# Designing an antibody Fv against an Aeromonas DUF6880 protein

The binder covers a patch of a DUF6880 family protein from Aeromonas where two helices are joined by a loop rich in lysine and arginine. Beside them lie a strand methionine and a second loop of small residues.

Target sequence, possibly one domain of the protein: MLLLEEVDAWPQLAQRLEQCTDADLQEDLSLLAGSTVRTWSSRLYQQGFIVVAVRLRRQLVANVVNQGKSTYYTGAASDLKKSLDYQAALKVEQEDGERPLCSPQEYLNQLYQQHKRKSSFWEAVRQKLPAITMSASGVQYQAENK

Starting Fv: VH: EVKLHQSGAELVNPGASVKISCKAPGYTFTDQSMEWVKQRPGHGLEWIGEIYPKDGKINYNEKFKDKATFTADTSSNTAYMQLSSLTSDDSAVYYCAKDPPAYWGQGTTVTVSS VL: DIELTQSPSSMYASLGERVTITCKASQDSKSPMNWFQQKPGKSPKTLIYHTSNLFDGVPSRFSGSGSGQDYSLIISSLEFEDMGIYYCLQMGEKADTFGGGTKLELK

Numbering is sequential along each chain, and binder residues are marked VH or VL. All structures and binding effects here are model predictions, so experiments might show something different.

## Around the target's basic loop

What happens when VH Y52->N in CDR-H2 is paired with VL A95->L in CDR-L3?

Computed binding goes down sharply from the starting design. VH Y52 originally rests against target Q113 and K116, and the VL A95 backbone hydrogen-bonds to target R117. The variant has no reliable pose. Lost aromatic surface or crowding by leucine could be responsible, and the starting design remains the current lead.

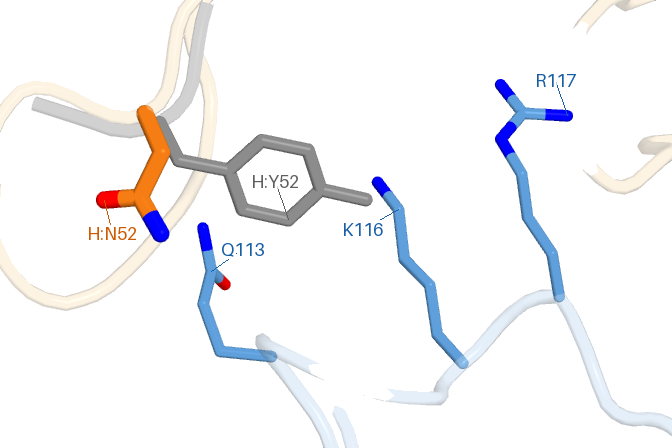
VH Y52->N overlaid on the earlier pose near target Q113, K116 and R117, with the old side chain gray, the new one orange and target residues blue. Dashes in these pictures mark polar contacts in a single prediction; the text follows the consensus of the predictions, so the two can differ.

How does the Fv fare with VH S33->T, VL Y49->I, VL M91->D and VL G92->Y?

The set is predicted to be very damaging. In the current lead, VH S33 hydrogen-bonds to target Q113 and K116, and VL Y49 lies against target S135 and A136. VL M91 meets target K116 and R117, while the VL G92 backbone bonds to that arginine. Aspartate might seem suited to these basic neighbours, but it gives up methionine's nonpolar surface. With no dependable pose, the cause stays open.

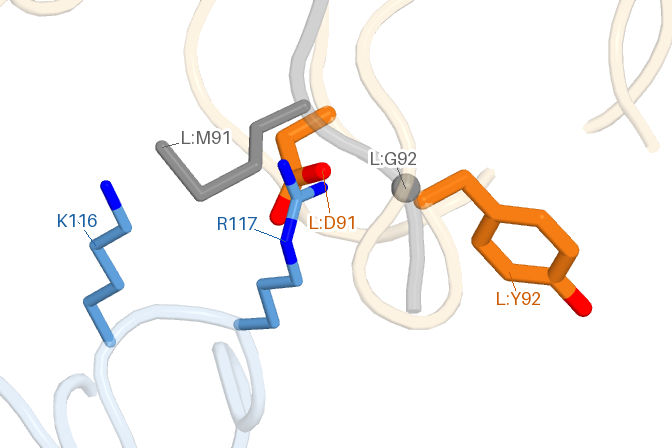
VL M91->D and VL G92->Y overlaid on the earlier pose beside target K116 and R117.

What does VL A95->P do alone?

It is predicted to diminish binding greatly, leaving the binder's placement uncertain. VL A95 engages target R117 through its backbone. Proline restricts backbone geometry and lacks an amide hydrogen, so it may distort this part of CDR-L3.

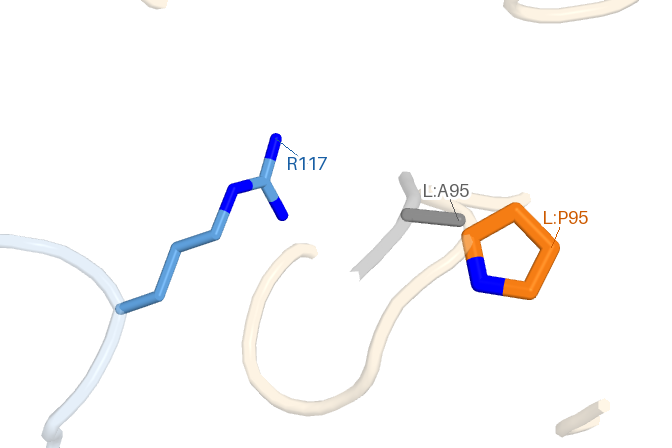
VL A95->P overlaid on the earlier pose next to target R117.

## CDR-L1 and the charged contacts

In CDR-L1, what is the effect of VL S31->R?

The predicted effect is strongly negative. Serine only grazes target S119, and the arginine variant cannot be placed reliably. A long, positive side chain may be poorly accommodated so near the target's basic loop.

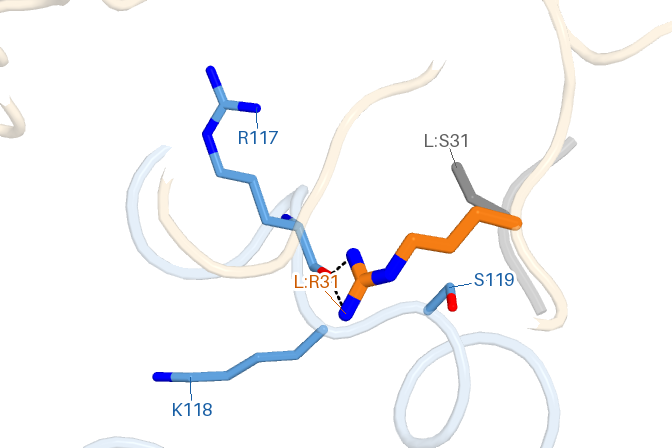
VL S31->R with target R117, K118 and S119.

What follows from combining VH E50->N, VH D99->F, VL K30->S and VL H50->K?

Computed binding falls steeply, and no clear pose emerges. VH E50 forms salt bridges with target K116 and R117 in the current lead, and VL H50 leans on target M134. VH D99 brushes target S137, as VL K30 does target S119, S120 and E123. Losing the salt bridges is a plausible cause, though this variant does not isolate it.

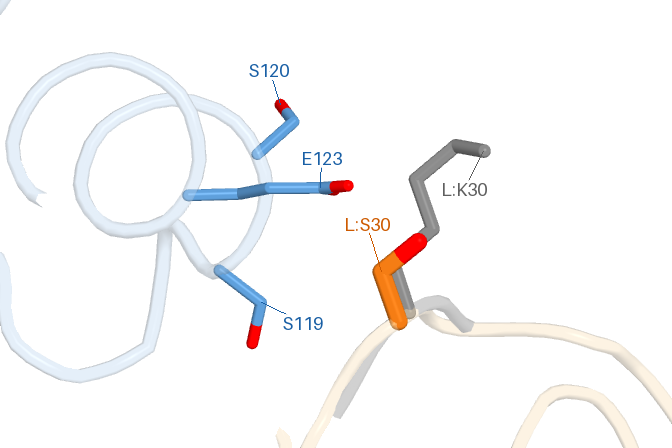
VL K30->S overlaid on the earlier pose near target S119, S120 and E123.

How does VL E93->Y in CDR-L3 compare with the current lead?

It is predicted to be very harmful. The glutamate makes only marginal contact with target R117, so contacts alone do not explain why the variant lacks a settled pose. Its negative charge may attract the basic loop from a distance.

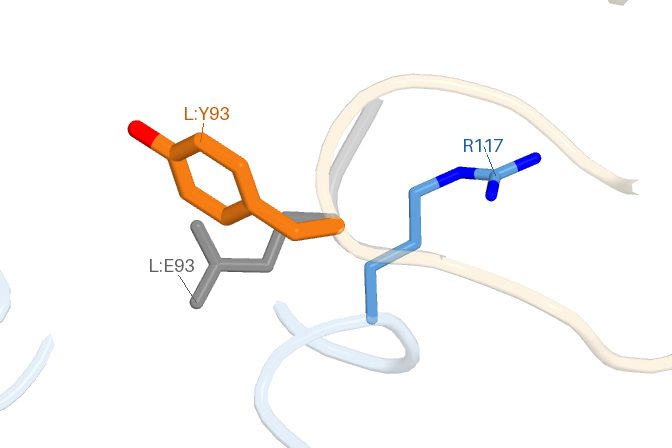
VL E93->Y overlaid on the earlier pose beside target R117.

What if the only substitution is VH E50->W in CDR-H2?

Computed binding drops a long way, with no trustworthy pose. Tryptophan is bulky and neutral, and cannot replace the salt bridges to target K116 and R117. Together with the earlier asparagine variant, this suggests that the position needs its acid.

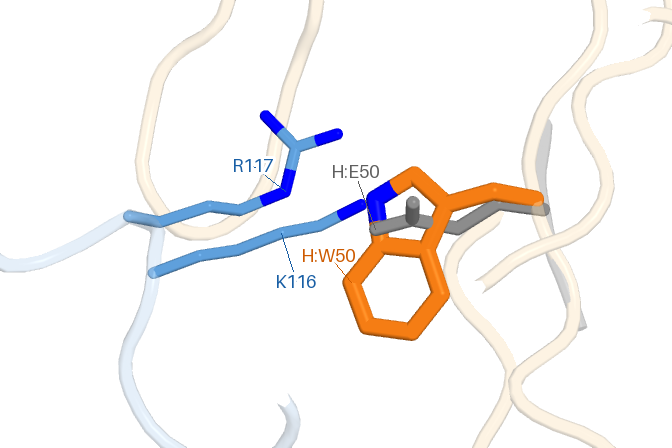
VH E50->W overlaid on the earlier pose with target K116 and R117.

Which way does computed binding move with VH E35->Q and VL K30->D?

It goes far down, and the pose becomes uncertain. Glutamine keeps roughly the shape of VH E35 but lacks the charge for its salt bridge to target K116. Aspartate at VL 30 also puts an acid near target E123. Either change could contribute.

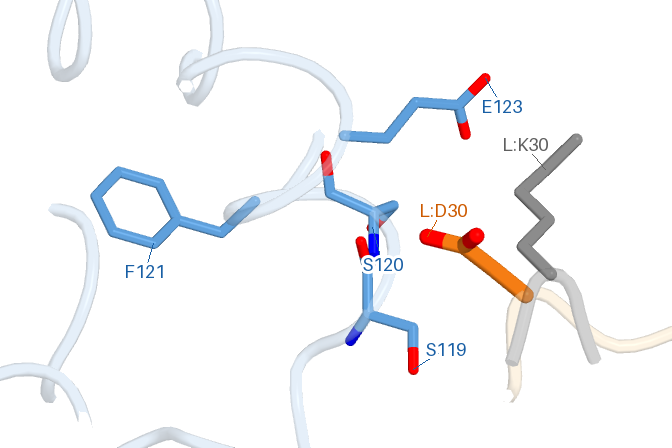
VL K30->D overlaid on the earlier pose near target S119, S120, F121 and E123.

What does VL K30->G do by itself?

It is predicted to be harmful, though less so than the preceding variants. The lysine lightly touches target S119, S120 and E123, and the glycine variant has no well-defined pose. A long, positive side chain may be useful near that glutamate, or glycine may loosen CDR-L1.

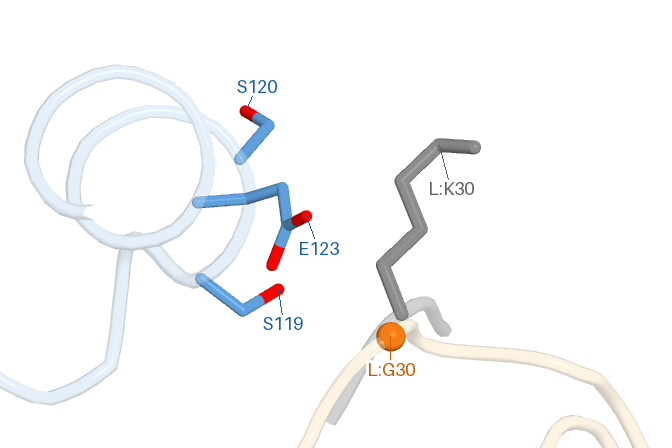
VL K30->G with target S119, S120 and E123.

## CDR-H3 and the neighbouring loops

What comes of VH P100->N in CDR-H3?

It is predicted to boost binding, and this variant becomes the current lead. Proline scarcely reaches target K116, whereas asparagine hydrogen-bonds to target Y112 and K116. VL S31 also gains a hydrogen bond to target S119. The amide probably helps by supplying polar partners that proline cannot offer.

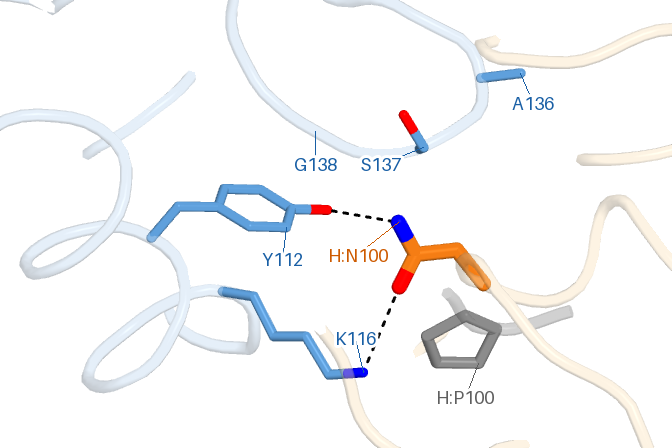
VH P100->N among target Y112, K116, A136 and S137.

On this background, how do VL K30->R and VL H50->V perform?

Their predicted effect is negative, so the pair is not kept. Lysine at VL 30 sits against target S119 and S120, while arginine contacts target S120 and forms a salt bridge with target E123. Valine at VL 50 still touches target M134, as histidine does. These contacts do not readily explain the decline, and a new salt bridge evidently does not guarantee a better design.

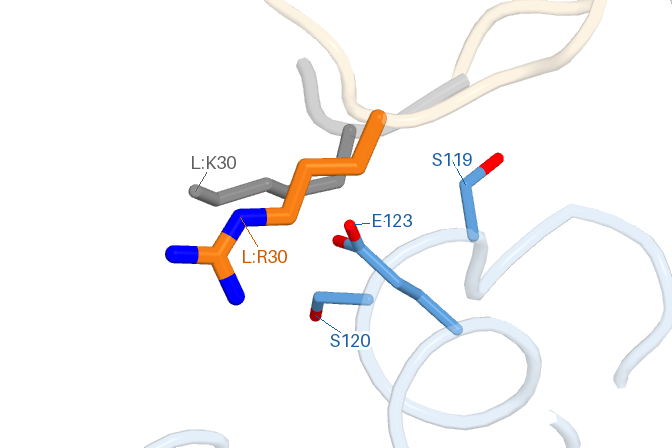
VL K30->R beside target S119, S120 and E123.

What is the result of VH S33->W and VH D99->Q together with VL K30->R and VL S31->H?

The combination is predicted to be advantageous, and all four enter the current lead. VH W33 trades serine's hydrogen bond to target K116 for one to the target Q113 backbone, and lies against both residues. VH Q99 keeps aspartate's contact with target S137, and VL R30 again pairs with target E123. VL H31 replaces serine's bond to target S119 with one to the target R117 backbone, while touching both.

Elsewhere, the VL S29 backbone gains a bond to target S119. VH Q32 loses its bond to the target S137 backbone, and VH W47 and VH Y52 lose contact with target R117 and K116, respectively. The added ring surfaces may outweigh those losses, but no single substitution can be credited.

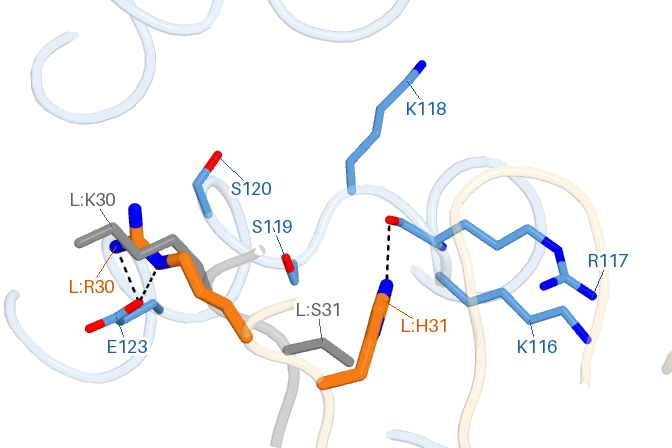
VL S31->H and VL K30->R with target R117, S119, S120 and E123.

How does a variant carrying VH Y52->L, VH N100->D, VL H31->S and VL P32->D fare?

It is predicted to be highly damaging and has no reliable placement. It alters the VH Y52 contact with target Q113, the VH N100 hydrogen bond to target K116, and the VL H31 contacts with target R117 and S119. VL P32 has no consistent target contact but may shape its loop. Adding acids near a basic patch is apparently not enough to offset such changes.

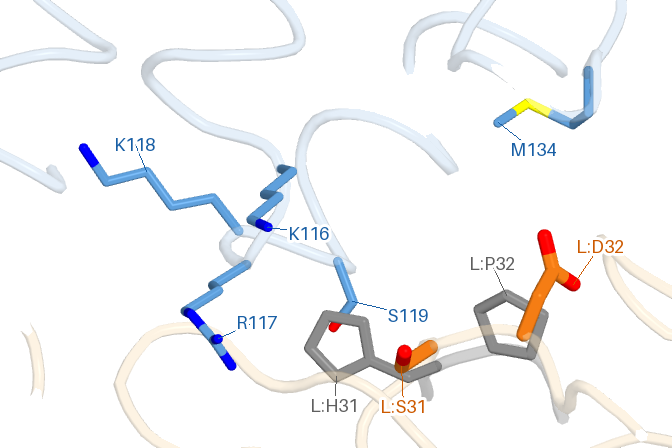
VL H31->S and VL P32->D overlaid on the earlier pose near target K116, R117, S119 and M134.

## The rim and centre of the interface

What happens with VH Q32->G in CDR-H1 and VH K54->F in CDR-H2?

Computed binding goes up, and both are carried into the current lead. Lysine at VH 54 only skims target Q110, whereas phenylalanine settles against it. At VH 32, faint contact with target Q113 remains and that with target S137 disappears. VH N100 also shifts its hydrogen bond from target K116 to the target A136 backbone. The ring may cover the helix better, although glycine's flexibility could matter too.

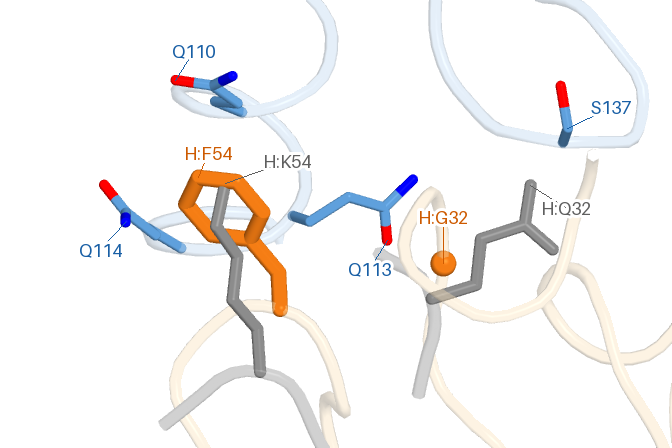
VH Q32->G and VH K54->F with target Q110, Q113, Q114 and S137.

What is the effect of VL D96->Q in CDR-L3?

The prediction is strongly negative. Aspartate forms a salt bridge with target R117, and the glutamine variant finds no convincing pose. A longer, neutral side chain probably matches neither the charge nor the spacing of that arginine.

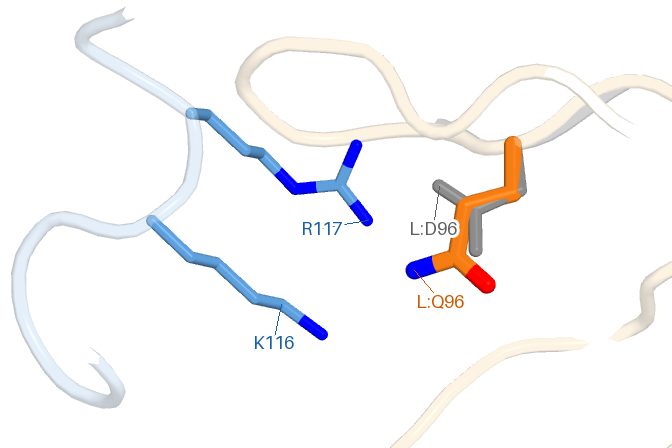
VL D96->Q overlaid on the earlier pose beside target K116 and R117.

How does the framework substitution VL Y49->K turn out?

It is predicted to diminish binding and is not kept. Tyrosine covers target S135 and A136, while lysine reaches only the alanine. VH N100 switches from the target A136 backbone back to target K116, VH Q99 loses target S137, and VL R30 packs less closely with target E123. A flat ring seems to suit this loop of small residues better than a flexible charged chain.

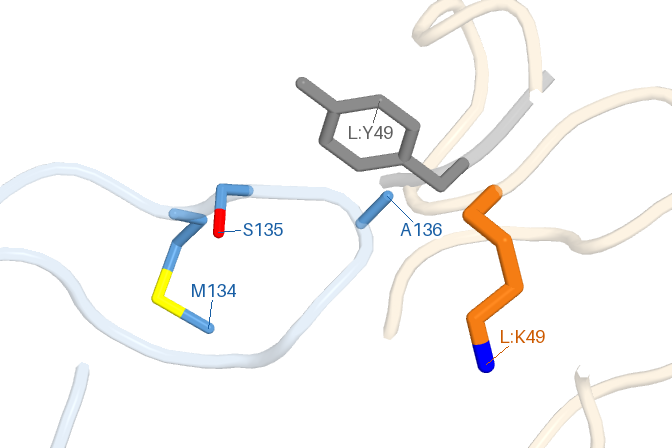
VL Y49->K with target M134, S135 and A136.

What results from VH Y52->T, VH N59->Y, VL N53->W and VL D96->E?

Computed binding goes down sharply, with no dependable pose. In the current lead, VH Y52 rests on target Q113 and Q114, while VH N59 and VL N53 just reach target R117 and M134, respectively. Glutamate at VL 96 retains the charge that pairs with target R117 but adds length. Altered spacing, added bulk or loss of the VH 52 ring could each contribute.

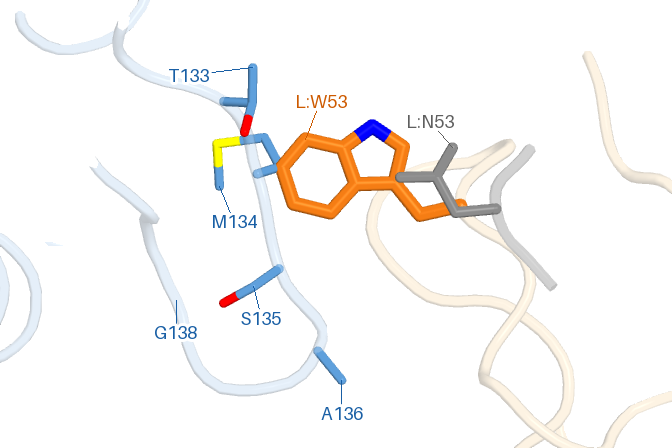
VL N53->W overlaid on the earlier pose near target T133, M134, S135 and A136.

## The whole interface

The best design carries VH Q32->G, VH S33->W, VH K54->F, VH D99->Q, VH P100->N, VL K30->R and VL S31->H. Its predicted binding is far better than that of the starting Fv, and its interface is modelled with confidence.

Its sequence: VH: EVKLHQSGAELVNPGASVKISCKAPGYTFTDGWMEWVKQRPGHGLEWIGEIYPFDGKINYNEKFKDKATFTADTSSNTAYMQLSSLTSDDSAVYYCAKQNPAYWGQGTTVTVSS VL: DIELTQSPSSMYASLGERVTITCKASQDSRHPMNWFQQKPGKSPKTLIYHTSNLFDGVPSRFSGSGSGQDYSLIISSLEFEDMGIYYCLQMGEKADTFGGGTKLELK

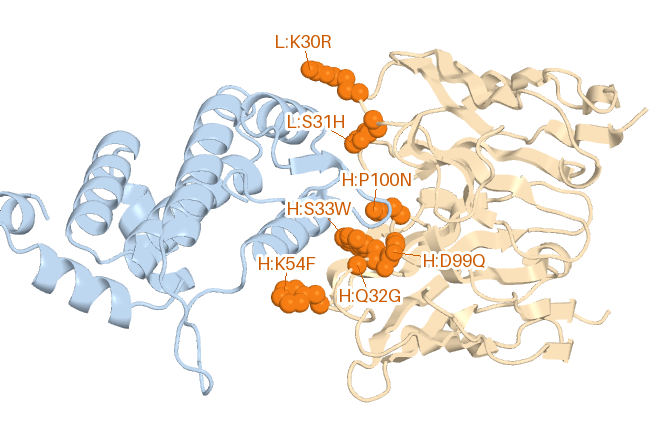
The final complex, with the target pale blue, the binder pale orange and side chains that differ from the start as orange spheres.

The predictions favor acids at VH E35, VH E50 and VL D96 to hold target K116 and R117. Around them, VL M91 provides nonpolar contact, and the small VL G92 and VL A95 offer backbone hydrogen bonds. An asparagine at VH 100 is the one gain shown in isolation.

Aromatic side chains suit the surrounding surface: VH W33, VH Y52 and VH F54 along the helix bearing target Q110 to Q114, and VL Y49, VL H50 and VL F55 over target M134 to A136. In CDR-L1, the favored combination places VL R30 against target E123 and VL H31 beside target R117 and S119. Most of this evidence comes from grouped substitutions, and that for VL F55 from the modelled contacts alone.

The predictions argue against neutralizing the central acids or VL E93, putting proline at VL 95 or glycine at VL 30, and introducing long positive side chains at VL 31 or VL 49.